Side-chain changes in a minibinder against an SRPBCC family protein

A site made largely of valine, leucine, proline and other nonpolar residues offers a binder few hydrogen bonds or charges by which to find its place. This was the problem posed by the target, an SRPBCC family protein from Actinomycetes: a 74-residue minibinder had to fit a greasy surface spread over strands, loops and a helix. Nothing here rests on binding measurements, and every structure and outcome was predicted.

Target sequence: MPTFREFSASRLMPVPVEAVWEIASNPRRNAEWVNNVQRVTQAGPTLDVGQSFEERSIVVGPWTVITRWTLLSSDLHRERTYTGQGFPGVGEVRPFLRFQPMTDAAGREHTHVTYGSSLGLNPVVARLLKGMLTAEFAASLAGLEQLAVRHPAAWGTDEGPA

Starting binder sequence: PIDVRAELLGPDADDPEVVLRRFRRITEELGLRRYRLFRILERGLRESPEDVEEMAEFSVDFLEAVVETEEAAQ

The predicted pose of the binder on its target:
Amino acid sequence: MPTFREFSASRLMPVPVEAVWEIASNPRRNAEWVNNVQRVTQAGPTLDVGQSFEERSIVVGPWTVITRWTLLSSDLHRERTYTGQGFPGVGEVRPFLRFQPMTDAAGREHTHVTYGSSLGLNPVVARLLKGMLTAEFAASLAGLEQLAVRHPAAWGTDEGPA
Amino acid sequence: PIDVRAELLGPDADDPEVVLRRFRRITEELGLRRYRLFRILERGLRESPEDVEEMAEFSVDFLEAVVETEEAAQ
Repeated sequence: MPTFREFSASRLMPVPVEAVWEIASNPRRNAEWVNNVQRVTQAGPTLDVGQSFEERSIVVGPWTVITRWTLLSSDLHRERTYTGQGFPGVGEVRPFLRFQPMTDAAGREHTHVTYGSSLGLNPVVARLLKGMLTAEFAASLAGLEQLAVRHPAAWGTDEGPA
Repeated sequence: PIDVRAELLGPDADDPEVVLRRFRRITEELGLRRYRLFRILERGLRESPEDVEEMAEFSVDFLEAVVETEEAAQ
């Protein structure tokens, strides 16, 4: 029986949590920052608990699959969790986003974001893929930061030189 | 079309060297050796021969999906 295992990456972003949350909670924007999403194929303007969206997700190179995701929980500015499927060789996939707002010594708002997923993988496969999965989440977080620093909510935090 | 399961898990599939050779052949024929996922799977087959059955079954799922995608693109 496969055991669910968590893979994730984290990034400290120089933005208030509102900026990151607004982008990350809108599935229509996923192709702009989620590294393995080629395009969002079905999504409403918002995503409430129990609602779903679909993406064309990149597996490798030009090869894509259709993945479908359902929001399981949403704790405003703290955590979103999902369930989904569509990747070959993997059953249910449980992605998550976790947010920890914080303030630095200069009073500037930052957000520590963790992006990852729980997957039911054979332990051997999990060991071999950990590096690749972690790198994909880290790349997505870098993309998310690039969007978040341009979001209007972030403008109140970039008052001084870095 | 390639029957990935038959090609990878046919006779003598309990022999890690046989499975590794078949995996290399299949991934070369499909042009997949340049992608990180398949290099990682090849390394797993080579470096963990005691896990060959589990690695091969996982690999079949991905290889079959690639073949199905190429057929649908026709």

The first mutant had glutamate in place of Leu37, in the binder's third helix, and with this change binding was predicted to be comparable to that of the start. Leucine had rested against target Met132, and glutamate kept that contact while also reaching target Val60. Its methylene groups may have stood in for part of the leucine. The starting design remained the running best.

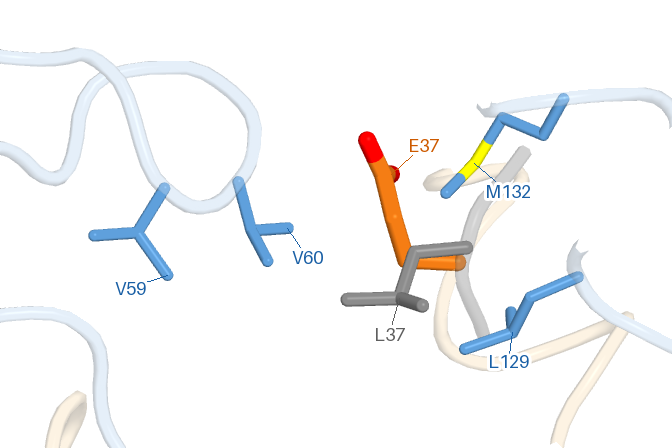
Glutamate in place of binder Leu37 near target Val60 and Met132, with the old side chain gray, the new one orange and target residues blue. In every panel, a dashed line is a polar contact in that particular model; the discussion ignores those that don't recur across predictions.

The thing to know about glutamate in place of Ser48, made together with valine in place of Phe62, was that the pair strengthened the modelled interaction. Ser48, in a binder loop, had only grazed target Arg127, whereas the longer, negatively charged glutamate formed a salt bridge with it. In the fourth helix, Phe62 had covered target Val59, Trp63 and Pro88, while valine scarcely reached Pro88. Binder Tyr35 and Glu70 gained contact with Trp63, and binder Leu37 with target Val60. Either the salt bridge or the repacking could have been responsible, and both changes were carried forward.

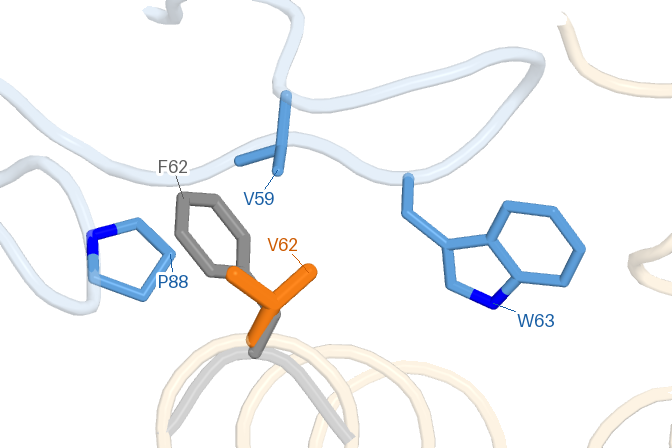
Valine in place of binder Phe62, with target Val59, Trp63 and Pro88.

Between the running best and a mutant with lysine in place of Asp61 and methionine in place of Val66, neither was the better predicted binder. Both fourth-helix positions kept their target partners, Gly89 and Trp63 respectively, although binder Leu32 and Tyr35 lost touch with Trp63. The tolerated charge reversal suggested that position 61 did not need an acid. Neither change was kept.

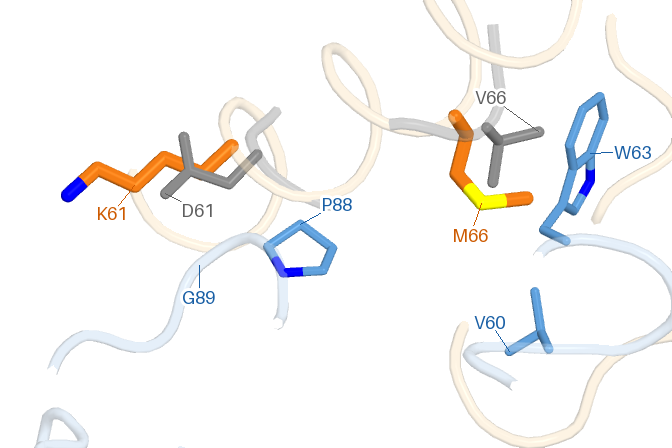
Methionine in place of binder Val66 and lysine in place of Asp61, with target Trp63, Pro88 and Gly89.

Given isoleucine in place of Phe58, the mutant was expected to fall far short of the running best. From the fourth helix, the phenylalanine ring had lain against target Gly89, Val125 and Leu129, bridging a loop and a helix. The mutant could not be placed reliably on the target, so its contacts were unknown. A shorter, branched side chain presumably could not span the same space, and Phe58 stayed.

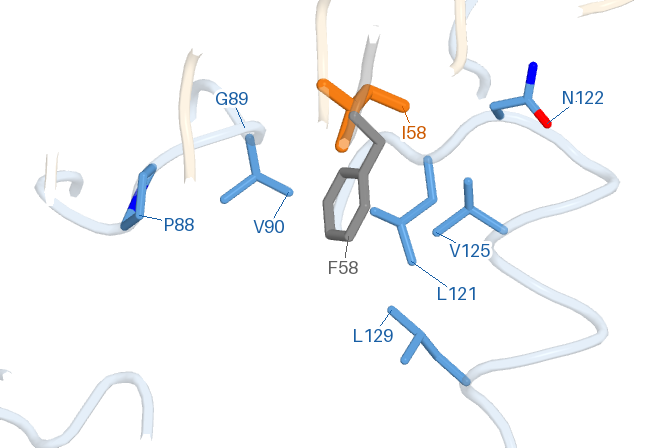
Isoleucine in place of binder Phe58, with target residues including Gly89, Leu121, Val125 and Leu129.

Alanine in place of Thr69 was predicted to leave the binder better able to bind the target. Both residues sat against target Trp63 from the fourth helix, and binder Glu70 stopped packing against that ring, so the contacts did not explain the gain. Alanine favors a helix more than threonine does and has no hydroxyl to strip of water, either of which may have helped. The change joined the running best.

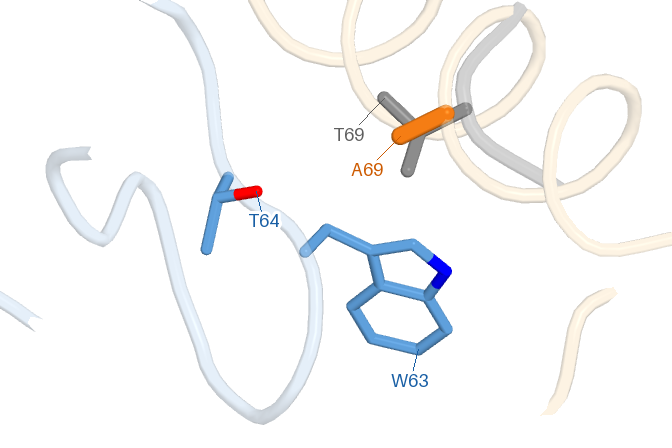
Alanine in place of binder Thr69, with target Trp63 and Thr64.

Assuming the binder acquired leucine in place of Ile40 and glutamate in place of Asp61, the complex was computed to be about as stable as before. Leucine, in the third helix, met target Leu128 and Met132 as isoleucine had, and glutamate lay against target Pro88 and Gly89 as aspartate had. Each change preserved both chemistry and partners, and neither was adopted.

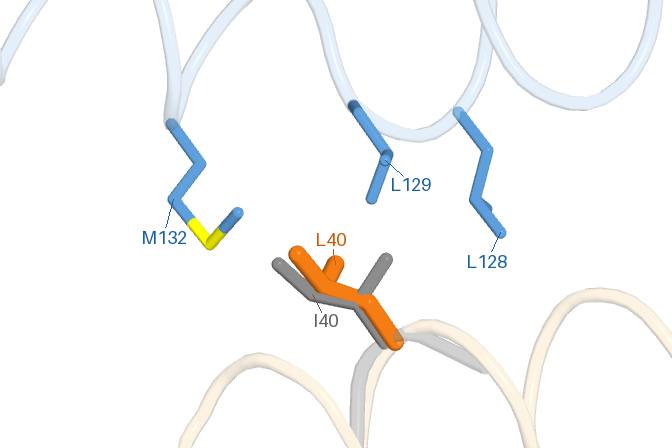
Leucine in place of binder Ile40, with target Leu128, Leu129 and Met132.

With phenylalanine in place of Gly44, binding was predicted to be far poorer. This third-helix glycine had hardly reached target Leu128, while the new ring pressed against both Arg127 and Leu128. Binder Leu41 also met Leu128, and binder Glu54 shifted from target Asn122 to Val124. Despite the added contact, the bulk may have pushed the binder out of its preferred seating. Glycine was retained.

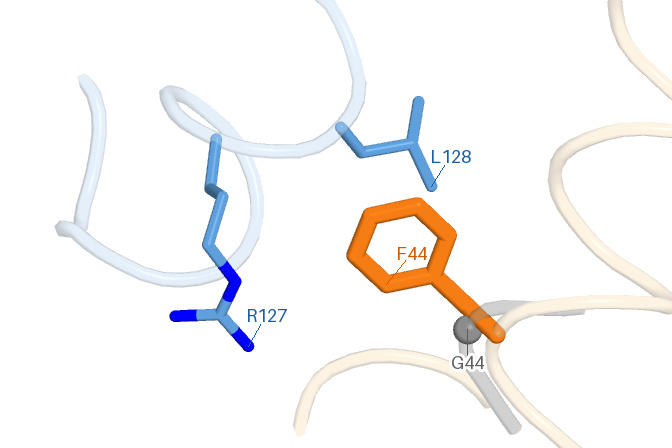
Phenylalanine in place of binder Gly44, with target Arg127 and Leu128.

The main point about aspartate in place of Glu54 was that it left the predicted strength of the interaction about the same. Glutamate, in the fourth helix, had leaned on target Asn122, and the shorter aspartate kept that contact and added a hydrogen bond. Such a bond may have gained little over the bonds to water that it replaced. The running best kept Glu54.

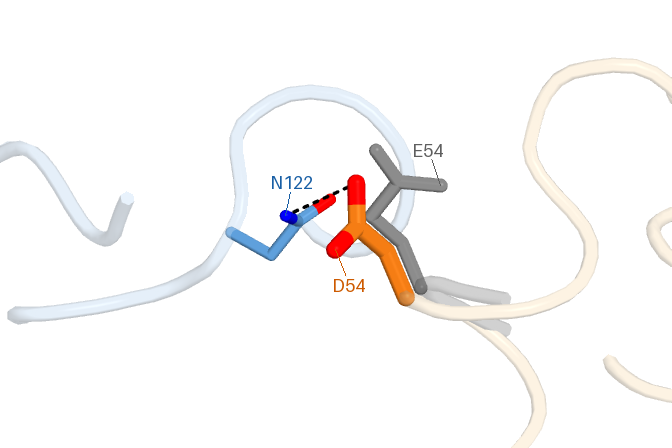
Aspartate in place of binder Glu54, with target Asn122.

Of the running best and the mutant with isoleucine in place of Met55, the better predicted binder was the mutant. Both side chains reached from the fourth helix to target Val124 and Leu128, and binder Glu54 now touched Val124 as well. Isoleucine is less flexible than methionine, so it may have covered this nonpolar patch while giving up less freedom of motion. The change was carried forward.

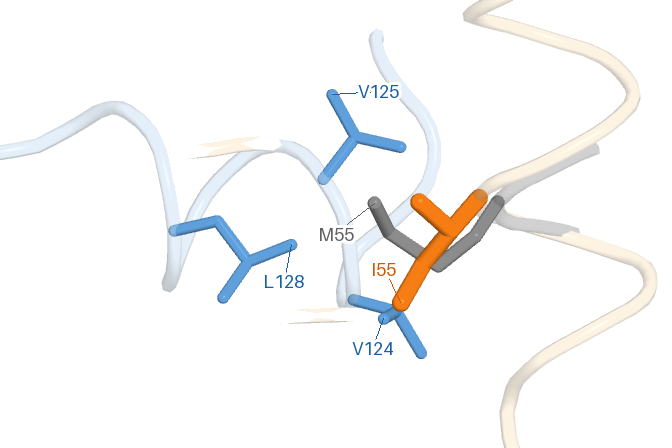
Isoleucine in place of binder Met55, with target Val124, Val125 and Leu128.

Given serine in place of Asp61, the mutant was expected roughly to equal the running best. Aspartate had touched target Pro88 and Gly89, serine reached only Pro88, and binder Glu54 lost its contact with target Val124. As with lysine and glutamate, neither charge nor length seemed to matter much here. Asp61 stayed.

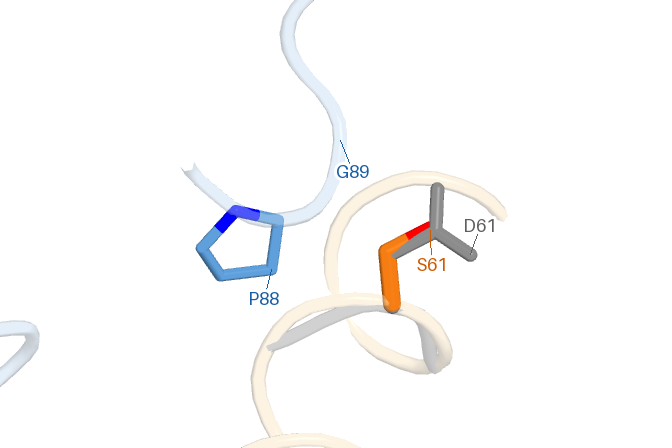
Serine in place of binder Asp61, with target Pro88 and Gly89.

Phenylalanine in place of Ala65 was predicted to leave the binder far less able to bind. The alanine methyl group, on the fourth helix, had fitted against target Pro88, and no trustworthy arrangement of the complex emerged for the mutant. The helix probably passed too close to that target loop to admit a ring. The change was dropped.

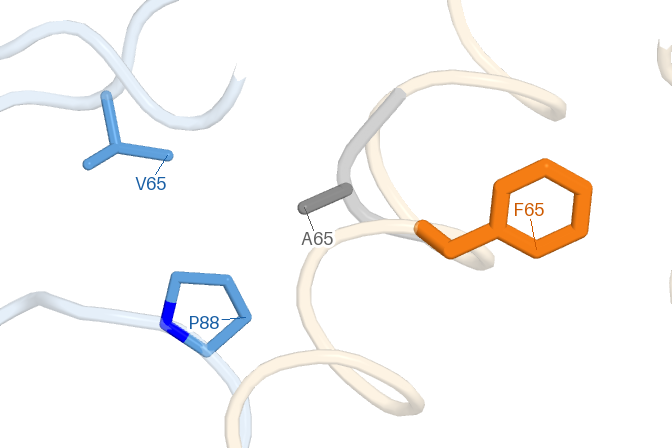
Phenylalanine in place of binder Ala65, laid onto the earlier design's pose, with target Val65 and Pro88.

Once the binder acquired tryptophan in place of both Arg36 and Glu70, the modelled complex was less stable. At position 36, in the third helix, tryptophan touched target Met132 just as arginine had. At position 70, in the fourth, glutamate had by then been hydrogen bonded to target Trp63, whereas tryptophan found no lasting partner. Binder Tyr35 gained contact with target Pro62. The lost contact at 70 may have contributed, but the two changes were not tested apart, and neither was kept.

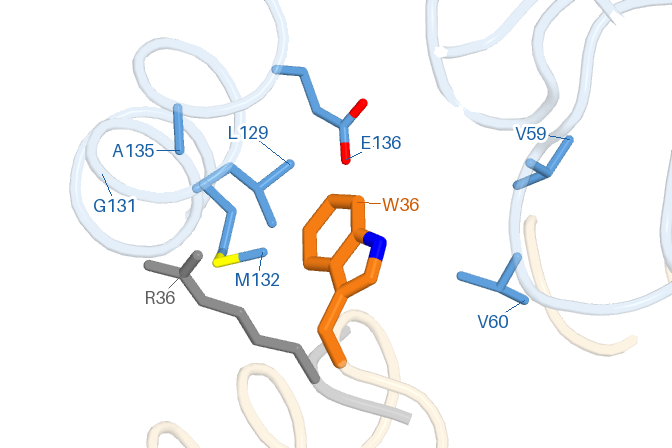
Tryptophan in place of binder Arg36, with target residues including Gly131, Met132 and Ala135.

With valine in place of both Phe38 and Ile40, predicted binding was comparable to that of the running best. These third-helix positions both lost reach: Val38 only brushed target Val60, where the ring had rested, and Val40 kept target Leu128 but gave up Met132. Binder Leu32 and Tyr35 also left target Trp63, and binder Glu70 traded its hydrogen bond to that residue for simple contact. The contacts did not explain why these losses cost so little. The running best was unchanged.

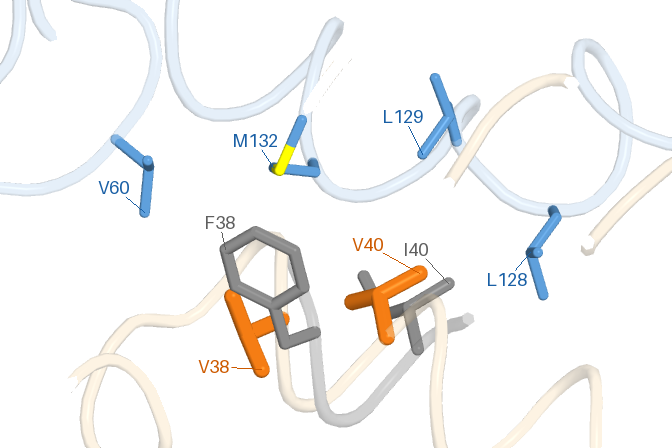
Valine in place of binder Ile40 and Phe38, with target Val60, Leu128 and Met132.

The thing to note about tyrosine in place of Leu32 was that it left computed binding essentially alone. From a binder loop, either side chain lay against target Trp63. Binder Tyr35 gained target Pro62, while binder Glu70 again touched Trp63 without its hydrogen bond. An aromatic partner for the tryptophan apparently offered no net advantage, and leucine stayed.

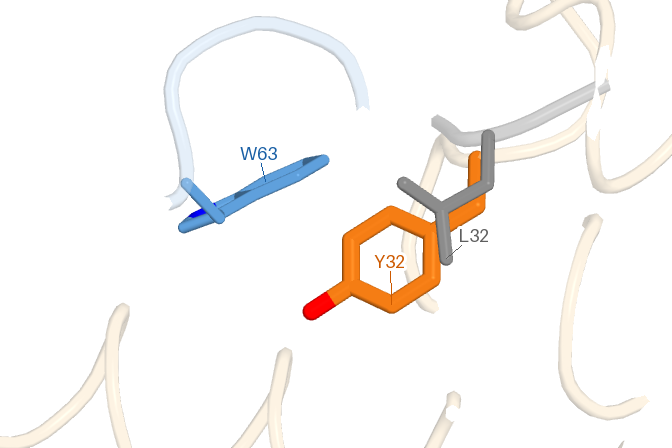
Tyrosine in place of binder Leu32, with target Trp63.

Of the running best and the mutant with isoleucine in place of Leu37, neither was predicted to bind clearly better. Leucine had contacted target Leu129 and Met132, while its isomer contacted Val60 and Met132. Together with the earlier glutamate, this suggested a position with loose requirements. The change was not carried forward.

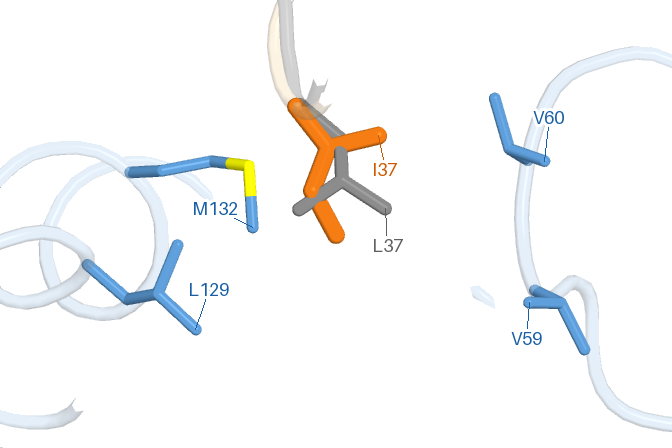
Isoleucine in place of binder Leu37, with target Val60, Leu129 and Met132.

Given leucine in place of Ile40 and valine in place of Ile55, the mutant was expected to be about level with the running best. Position 40 kept target Met132 and exchanged Leu128 for Leu129, while position 55 kept target Leu128 and lost Val124. Valine branches close to the backbone as isoleucine does, so stiffness may have mattered more than reach at 55, although the paired change left this uncertain. Neither was adopted.

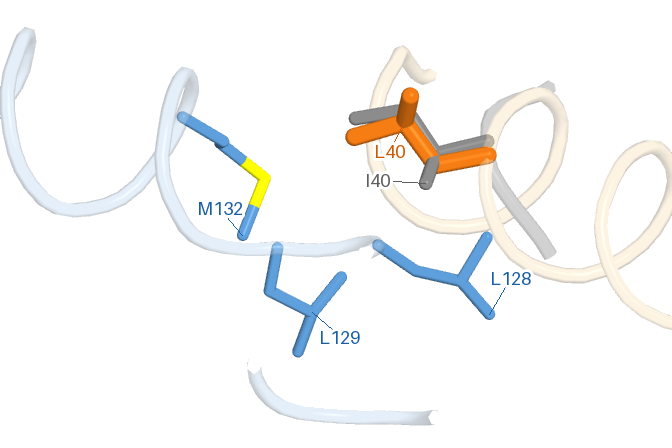
Leucine in place of binder Ile40, beside target Leu128, Leu129 and Met132.

The best design overall carried glutamate in place of Ser48, isoleucine in place of Met55, valine in place of Phe62 and alanine in place of Thr69. It was predicted to bind far better than the start, and its interface was modelled with confidence.

Final binder sequence: PIDVRAELLGPDADDPEVVLRRFRRITEELGLRRYRLFRILERGLREEPEDVEEIAEFSVDVLEAVVEAEEAAQ

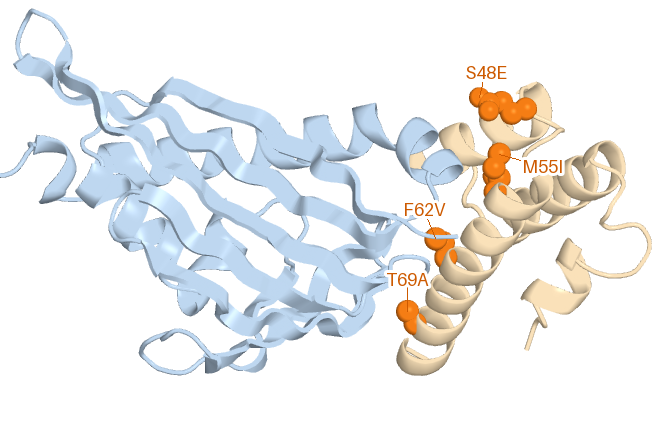
The whole final complex, with the target pale blue, the binder pale orange and side chains that differ from the start as orange spheres.

The predictions favored a closely fitted nonpolar interface carried mainly by the binder's fourth helix. At its center, binder Phe58 reached target Gly89, Leu121, Val125 and Leu129, and isoleucine was no substitute for the ring. Beside it, a branched aliphatic residue at 55 suited target Val124 and Leu128, while alanine was preferred at 65, against target Pro88, and at 69, against target Trp63. Among the polar contacts, binder Glu48 and Asp51 paired with target Arg127, and binder Glu70 hydrogen bonded to Trp63, though Glu48 was only shown to help in company with the smaller valine at 62.

Binder positions 32, 37, 38, 40, 54, 61 and 66 accepted the alternatives tried, some only in pairs, with little predicted effect. What the predictions argued against was giving up the ring at 58, installing tryptophans at 36 and 70 together, and putting a bulky ring at 44 or 65, where small residues appeared to let the binder's helices lie close to the target.